# Mutating a nanobody against a bacterial flavodoxin-like protein

The target, a bacterial flavodoxin-like domain-containing protein (possibly just one domain of it): MNKVNIVYYTFTGNTLRMVKAFEKGLQEAGVPFKSYSVVELKNDDEAFDCEILALASPANQTEAIEKEYFQPFMKRNAERFKDKKIYLFGTFGWGTGLYMSHWIKEVEELGAKIVELPMACKGSPNSETKEKLQEIAKKIATM

The starting binder, a nanobody of 113 residues: QVQLVESGGGLVQPGRSLRLSCAASGYTFAIFDYAWYRQAPGKQRELVASIDPFGSTKYADSVKGRFTISRDNGKNTVYLQMNSLKPEDTAVYYCNVFKGRYWGQGTQVTVSS

Computed backbone of the complex, before any changes:
């Protein structure tokens, strides 16, 4: 069983809905977890105190993660990602989700270990997307 | 569930062409790198070609100029166009996503007189 923490940003609530579905999967797996809004996070050390760190950011337009809070969070913690097990997910409004492709390459360059296929959802998550996130969370918790 | 299903293999004569397809489902297709690997009897699985979400491609030296990898995000499909086939191209060809995490079942390509 893996301790899982979540760091997220949400603007319209779509990313938070994905986070809630992921949390439901962790809850059903019976593992300890804590969720942190990157906007309110005071102590990065606490967020990184986990075996697997889930990161959830909406797109900033089409090509990057959220600019004001999440990009600085990644930058100030860059060295902590070396060999860190992570999972990535989030929402985008336009295009095909290429912001996630860029984010995947960025975290791999930092040396992170992505444990499962990241998920990029266009707009609000539907029931199928929520069910997939729940199943991914259970898999991550027990891997 | 993540699925990758290869098709298009067969028996062909040297010098002929085949086009392999890899139909993907169960995840966000457009955001990932894809690769074709092959494995001949008694040999290790080897990378043949890869393509990233931005269109950048890489090829094994043994297939450069003969094989072309491509992707169609509208059809959730990756292709391998194989021209000027040689007997040494005989192998099971596998589609892969996520650096070996998920594989298709493979499709047999046999190049023989």

The site combined a helical face of the target, carrying L98, S101, H102, I104, K105 and E108, with the stretch from I114 to A120 and the nearby K139. The binder's CDR2 loop lay against the helix, CDR3 lay along I114 to P118, and CDR1 reached both regions. Residues are numbered sequentially along each chain, without an antibody numbering scheme.

All the structures and binding effects described here were computed, and none was measured. Every mutation was made in the binder, and each mutant was built from the running best and compared with it.

1. With F32L, the binder was expected to bind less tightly. In CDR1, the phenylalanine ring had rested against the target's I104, L117 and P118, a nonpolar patch joining the two halves of the site. The smaller leucine reached only L117, and the binder's A30 also lost touch with the target's T96. Poorer coverage of that patch probably explained the decline, and the starting design remained the running best.

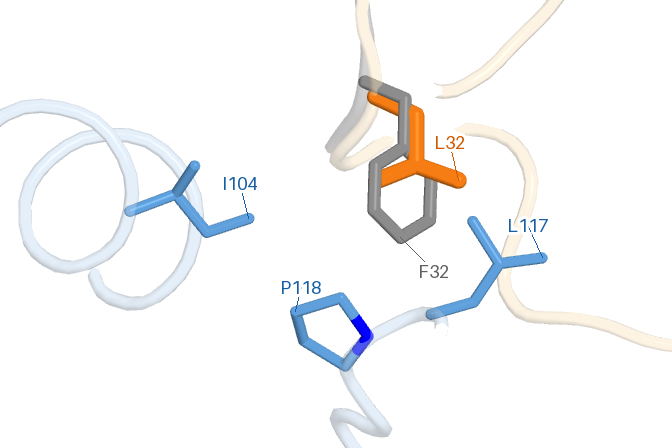
F32L beside the target's I104, L117 and P118, with the old side chain in gray, the new one in orange and target residues in blue. Only one of the repeated predictions is pictured each time, with dashes for its possible hydrogen bonds; the discussion ignores those that don't recur across predictions.

2. Per the model, binding after R101Y moved neither up nor down to any clear degree. This CDR3 arginine had formed a salt bridge with the target's E116, but it also sat near the like charge of K139. Tyrosine gave up both interactions, lay against I114, E116 and L117, and hydrogen-bonded to the I114 backbone. Elsewhere, the binder's F98 exchanged the target's E116 for I104, and F54 lost L98. Gains and losses may have cancelled, and the mutation was not kept.

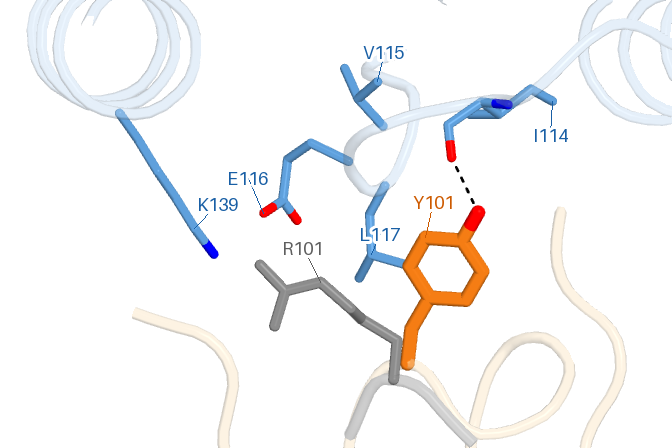
R101Y with the target's I114, V115, E116, L117 and K139.

3. As a result of G26D, predicted affinity decreased. The CDR1 glycine had only grazed the target's K132, and the aspartate made no salt bridge there, merely brushing L117. The larger changes were next door: the binder's Y27 moved from the target's L117 to M119, and T28 lost its hydrogen bond to the A120 backbone. Glycine allows backbone shapes that other residues adopt less easily, so replacing it may have distorted the loop. G26 stayed.

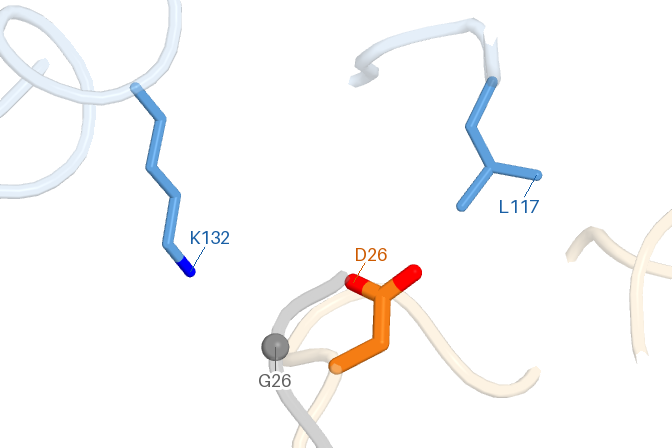
G26D with the target's L117 and K132.

4. When F54W was made, the binder was predicted to bind the target better. The CDR2 phenylalanine had sat against L98, S101, H102 and K105 on the target's helix. Tryptophan kept L98, S101 and H102 but lost K105, so the contacts alone did not explain the gain. Its broader ring system may have covered that part of the helix more fully. This mutant became the running best.

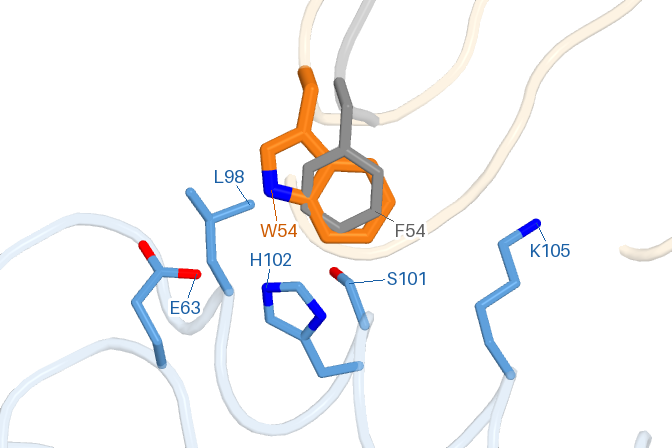
F54W with the target's E63, L98, S101, H102 and K105.

5. Binding was modelled for I31V, which neither helped nor hurt appreciably. In the running best, this CDR1 isoleucine touched the target's G97, M100 and A120, while its backbone hydrogen-bonded to S101. Valine, shorter by one carbon, preserved all of that except the A120 contact, which the binder's T28 also lost. A slightly smaller branched side chain apparently did the job about as well, but with nothing gained, I31 was retained.

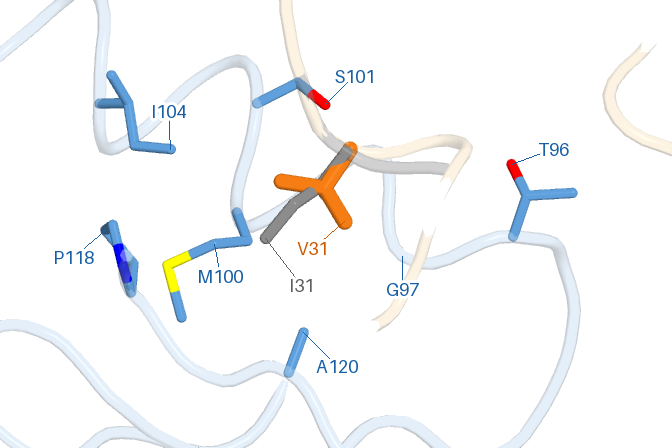
I31V with the target's T96, G97, M100, S101, I104, P118 and A120.

6. Given Y34H+R101F, predicted binding to the target rose. Position 34 in CDR1 made no lasting contact with the target as either tyrosine or histidine. At position 101, the arginine's salt bridge to E116, its hydrogen bond to the V115 backbone and its closeness to K139 gave way to a phenyl ring lying along V115, E116 and L117. The binder's W54 picked up the target's K105 and F98 picked up I104, while V2 lost L117, and T28 and I31 lost A120.

Replacing a charge near K139 with a nonpolar surface could have helped, but tyrosine had done much the same without a gain. H34 might also have acted indirectly, so neither mutation could take the credit alone. Both entered the running best.

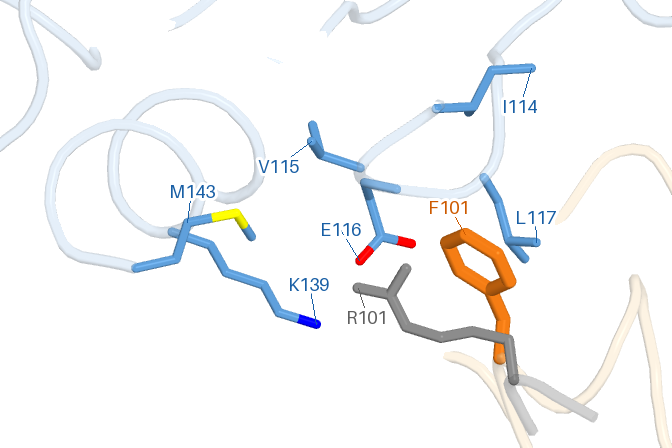
R101F with the target's I114, V115, E116, L117, K139 and M143.

7. With F32Y+F101R, the binder was expected to bind far less tightly. Tyrosine at 32 kept the phenylalanine's contacts with the target's I104, L117 and P118 and added a hydrogen bond to the P118 backbone. Arginine at 101 recovered its polar interactions with V115 and E116, along with its position near K139. Meanwhile, the binder's Y102 lost its hydrogen bond to K139 and its close fit against E116, and F98 traded I104 for E116.

The returning charge may have disturbed CDR3, or the new hydroxyl may have been costly to bury in a nonpolar patch. The two effects could not be separated, though the added polar bonds evidently did not compensate. Neither mutation was kept.

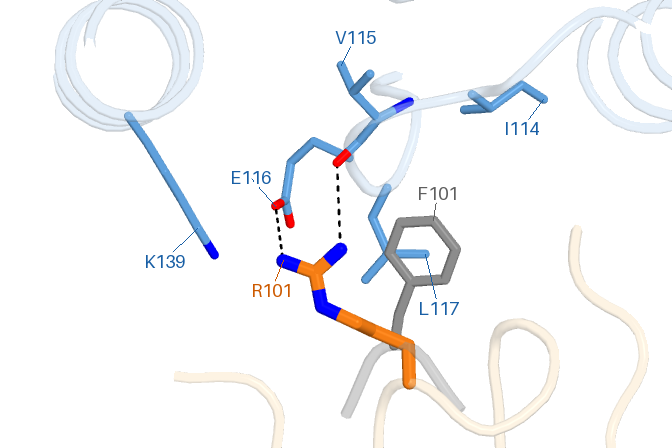
F101R with the target's I114, V115, E116, L117 and K139.

8. Per the model, F32L moved binding upward relative to the running best, which now carried H34, W54 and F101. As in the first mutant, leucine held on to the target's L117 and gave up I104 and P118. This time, however, the binder's I31 gained P118 and A120, and T28 regained its fit against A120. With F98 already covering I104, the smaller side chain may have let CDR1 settle closer without leaving the patch bare. The same mutation had given opposite predictions in two backgrounds, and here it joined the running best.

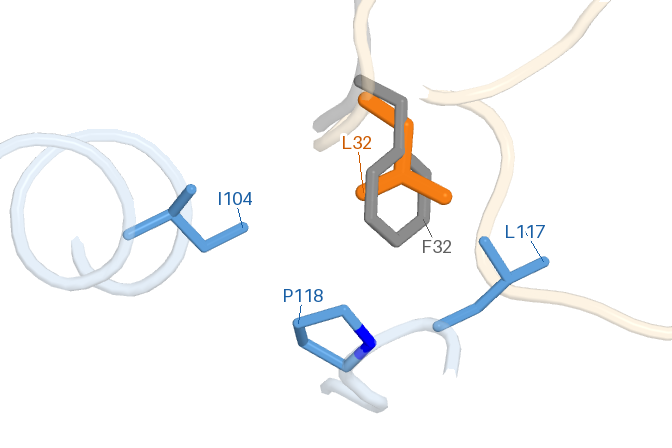
F32L with the target's I104, L117 and P118.

9. As a result of V97T, computed affinity decreased. Both valine and threonine at this CDR3 position made only glancing contact with the target's L117, and the one change elsewhere was a new contact between the binder's F98 and the target's E108. That offered no clear explanation. Threonine has nearly the shape of valine but swaps a methyl for a hydroxyl, which may have suited the loop's own packing less well. V97 stayed.

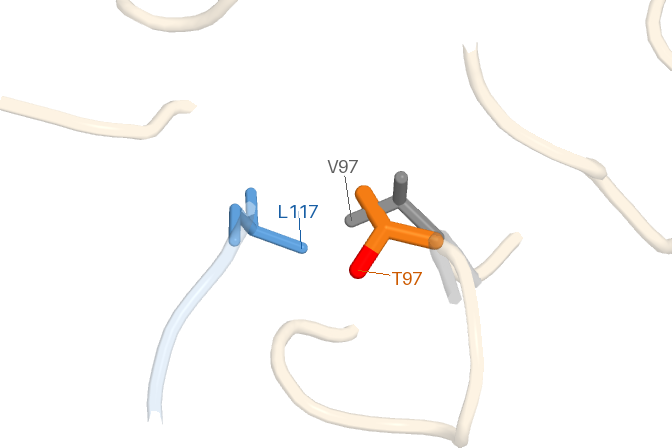
V97T beside the target's L117.

10. When W54T was made, the binder was predicted to bind the target worse. Tryptophan had spanned the target's L98, S101, H102 and K105, whereas the short, polar threonine made no stable contact at all. The binder's I31 also lost the target's A120. Together with the earlier gain from F54W, this suggested that position 54 needed a large ring to reach and cover the helix. The running best kept its tryptophan.

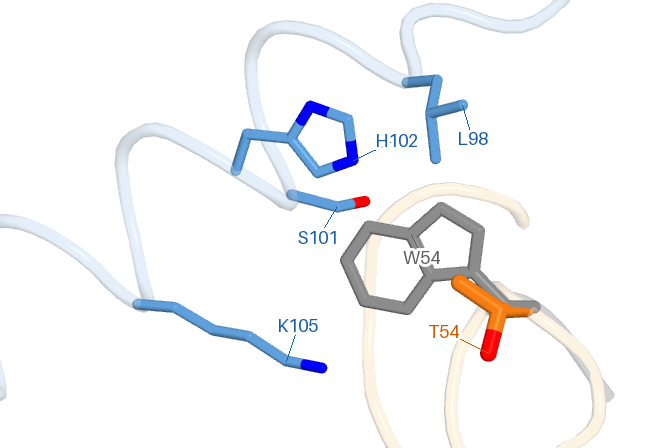
W54T with the target's L98, S101, H102 and K105.

11. Binding was modelled for F98K, which made little difference either way. The CDR3 phenylalanine had nestled among the target's I104, I114, L117 and P118. Lysine kept only L117 but formed a salt bridge with E108. Its binder neighbor K99 lost its own bridge to that glutamate, and F101 lost the target's V115. Since the salt bridge had merely changed hands, the contacts did not readily explain why so much nonpolar packing could go at no clear cost. F98 was retained.

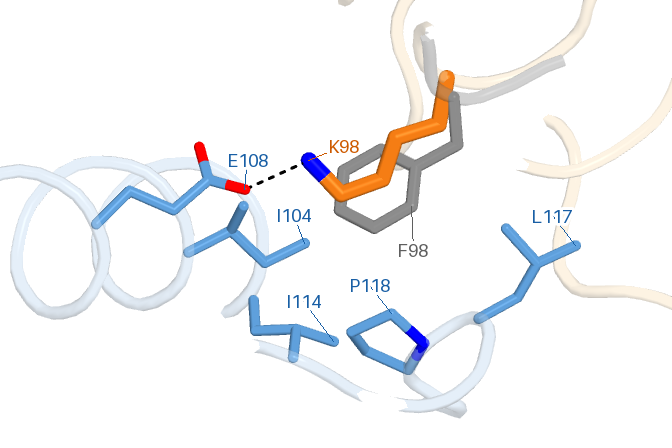
F98K with the target's I104, E108, I114, L117 and P118.

12. Given Y27Q, predicted binding dropped sharply. The CDR1 tyrosine had leaned on the target's L117, while glutamine only skimmed A120 and T129. The binder's T28 lost its hydrogen bond to the A120 backbone, and I31 came away from P118 and A120, although V2 regained L117. The ring probably helped hold the whole loop in place, something a flexible polar side chain could not do. The T28 hydrogen bond had also vanished with G26D, which pointed to a sensitive stretch of CDR1. Y27 stayed.

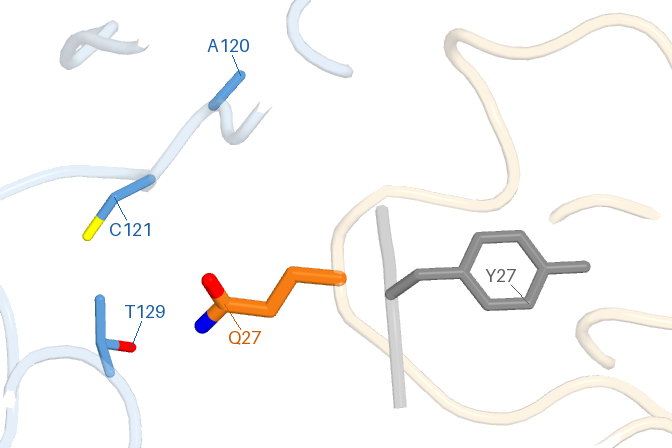
Y27Q with the target's A120, C121 and T129, the old binder laid onto the new pose.

13. With W54Y+F98W, the binder was expected to bind less tightly. Tyrosine at 54 still reached the target's L98 and S101 but not H102 or K105. Tryptophan at 98 kept I104, I114 and L117 but lost P118. Both positions remained aromatic, yet each touched less of the target, and either could have caused the decline. The running best was unchanged.

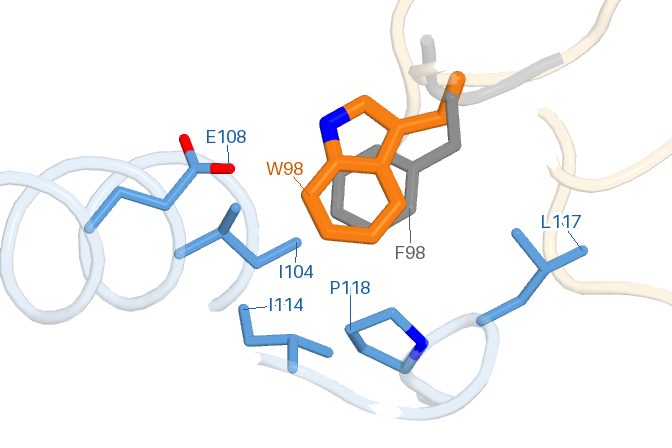
F98W with the target's I104, E108, I114, L117 and P118.

14. Per the model, binding after P53Y moved steeply downward. The CDR2 proline had rested against the target's S101. Tyrosine reached further, to L98 and H102 as well, but this was surface that the binder's W54 already occupied. W54 lost S101, and I31 lost P118 and A120. The bulky ring may have crowded its neighbor, and removing proline's backbone constraint may have loosened the loop. The mutation was discarded.

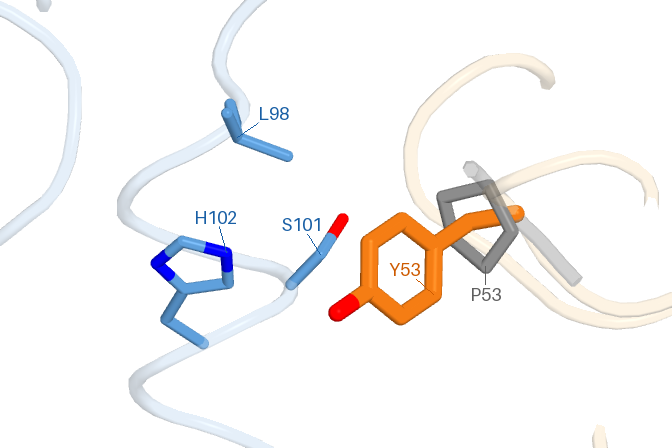
P53Y with the target's L98, S101 and H102.

15. As a result of Y27M+P53N, predicted affinity decreased greatly. The pair removed the CDR1 ring that had met the target's L117 and the CDR2 proline that had met S101. The mutant could not be placed reliably on the target, so no new contacts could be assigned. The result agreed with the earlier losses at both positions, without showing how much each mutation contributed. Neither was carried forward.

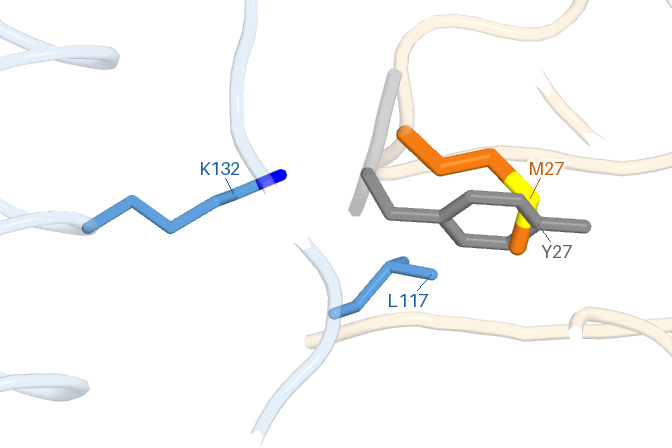
Y27M with the target's L117 and K132.

The best design overall was the eighth mutant, carrying F32L+Y34H+F54W+R101F. It was predicted to bind far better than the starting nanobody, and its interface was modelled with confidence.

Its sequence: QVQLVESGGGLVQPGRSLRLSCAASGYTFAILDHAWYRQAPGKQRELVASIDPWGSTKYADSVKGRFTISRDNGKNTVYLQMNSLKPEDTAVYYCNVFKGFYWGQGTQVTVSS

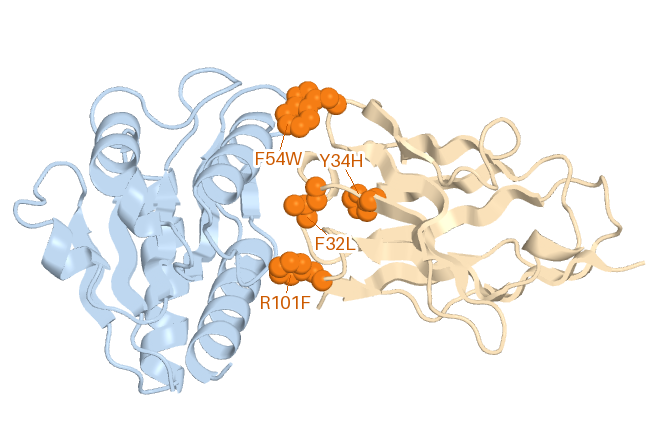
The whole final complex, with the target in pale blue, the binder in pale orange and the side chains that differ from the start as orange spheres.

For this target, the predictions favored nonpolar coverage around L117, supplied by the binder's Y27, L32, F98, F101 and Y102. In CDR1, they favored glycine at 26, the tyrosine ring at 27, T28 hydrogen-bonded to the target's A120 backbone, and a branched nonpolar residue at 31. Leucine at 32 was preferred only once H34, W54 and F101 were present. Against the target's helix from L98 to K105, they favored proline at 53 followed by a broad tryptophan at 54.

In CDR3, the best design held valine at 97 and phenylalanine at 98, although lysine served about equally well at 98. Phenylalanine at 101 was favored as a pair with H34. Polar contacts completed the interface, with the binder's K99 bridging to the target's E108 and Y102 hydrogen-bonding to E116 and K139.

The predictions argued against replacing Y27 or P53, putting aspartate at 26 or threonine at 54 or 97, and combining tyrosine at 32 with arginine at 101, or tyrosine at 54 with tryptophan at 98. They also gave reason to distrust any new contact that came at the expense of its neighbors' hold on the target.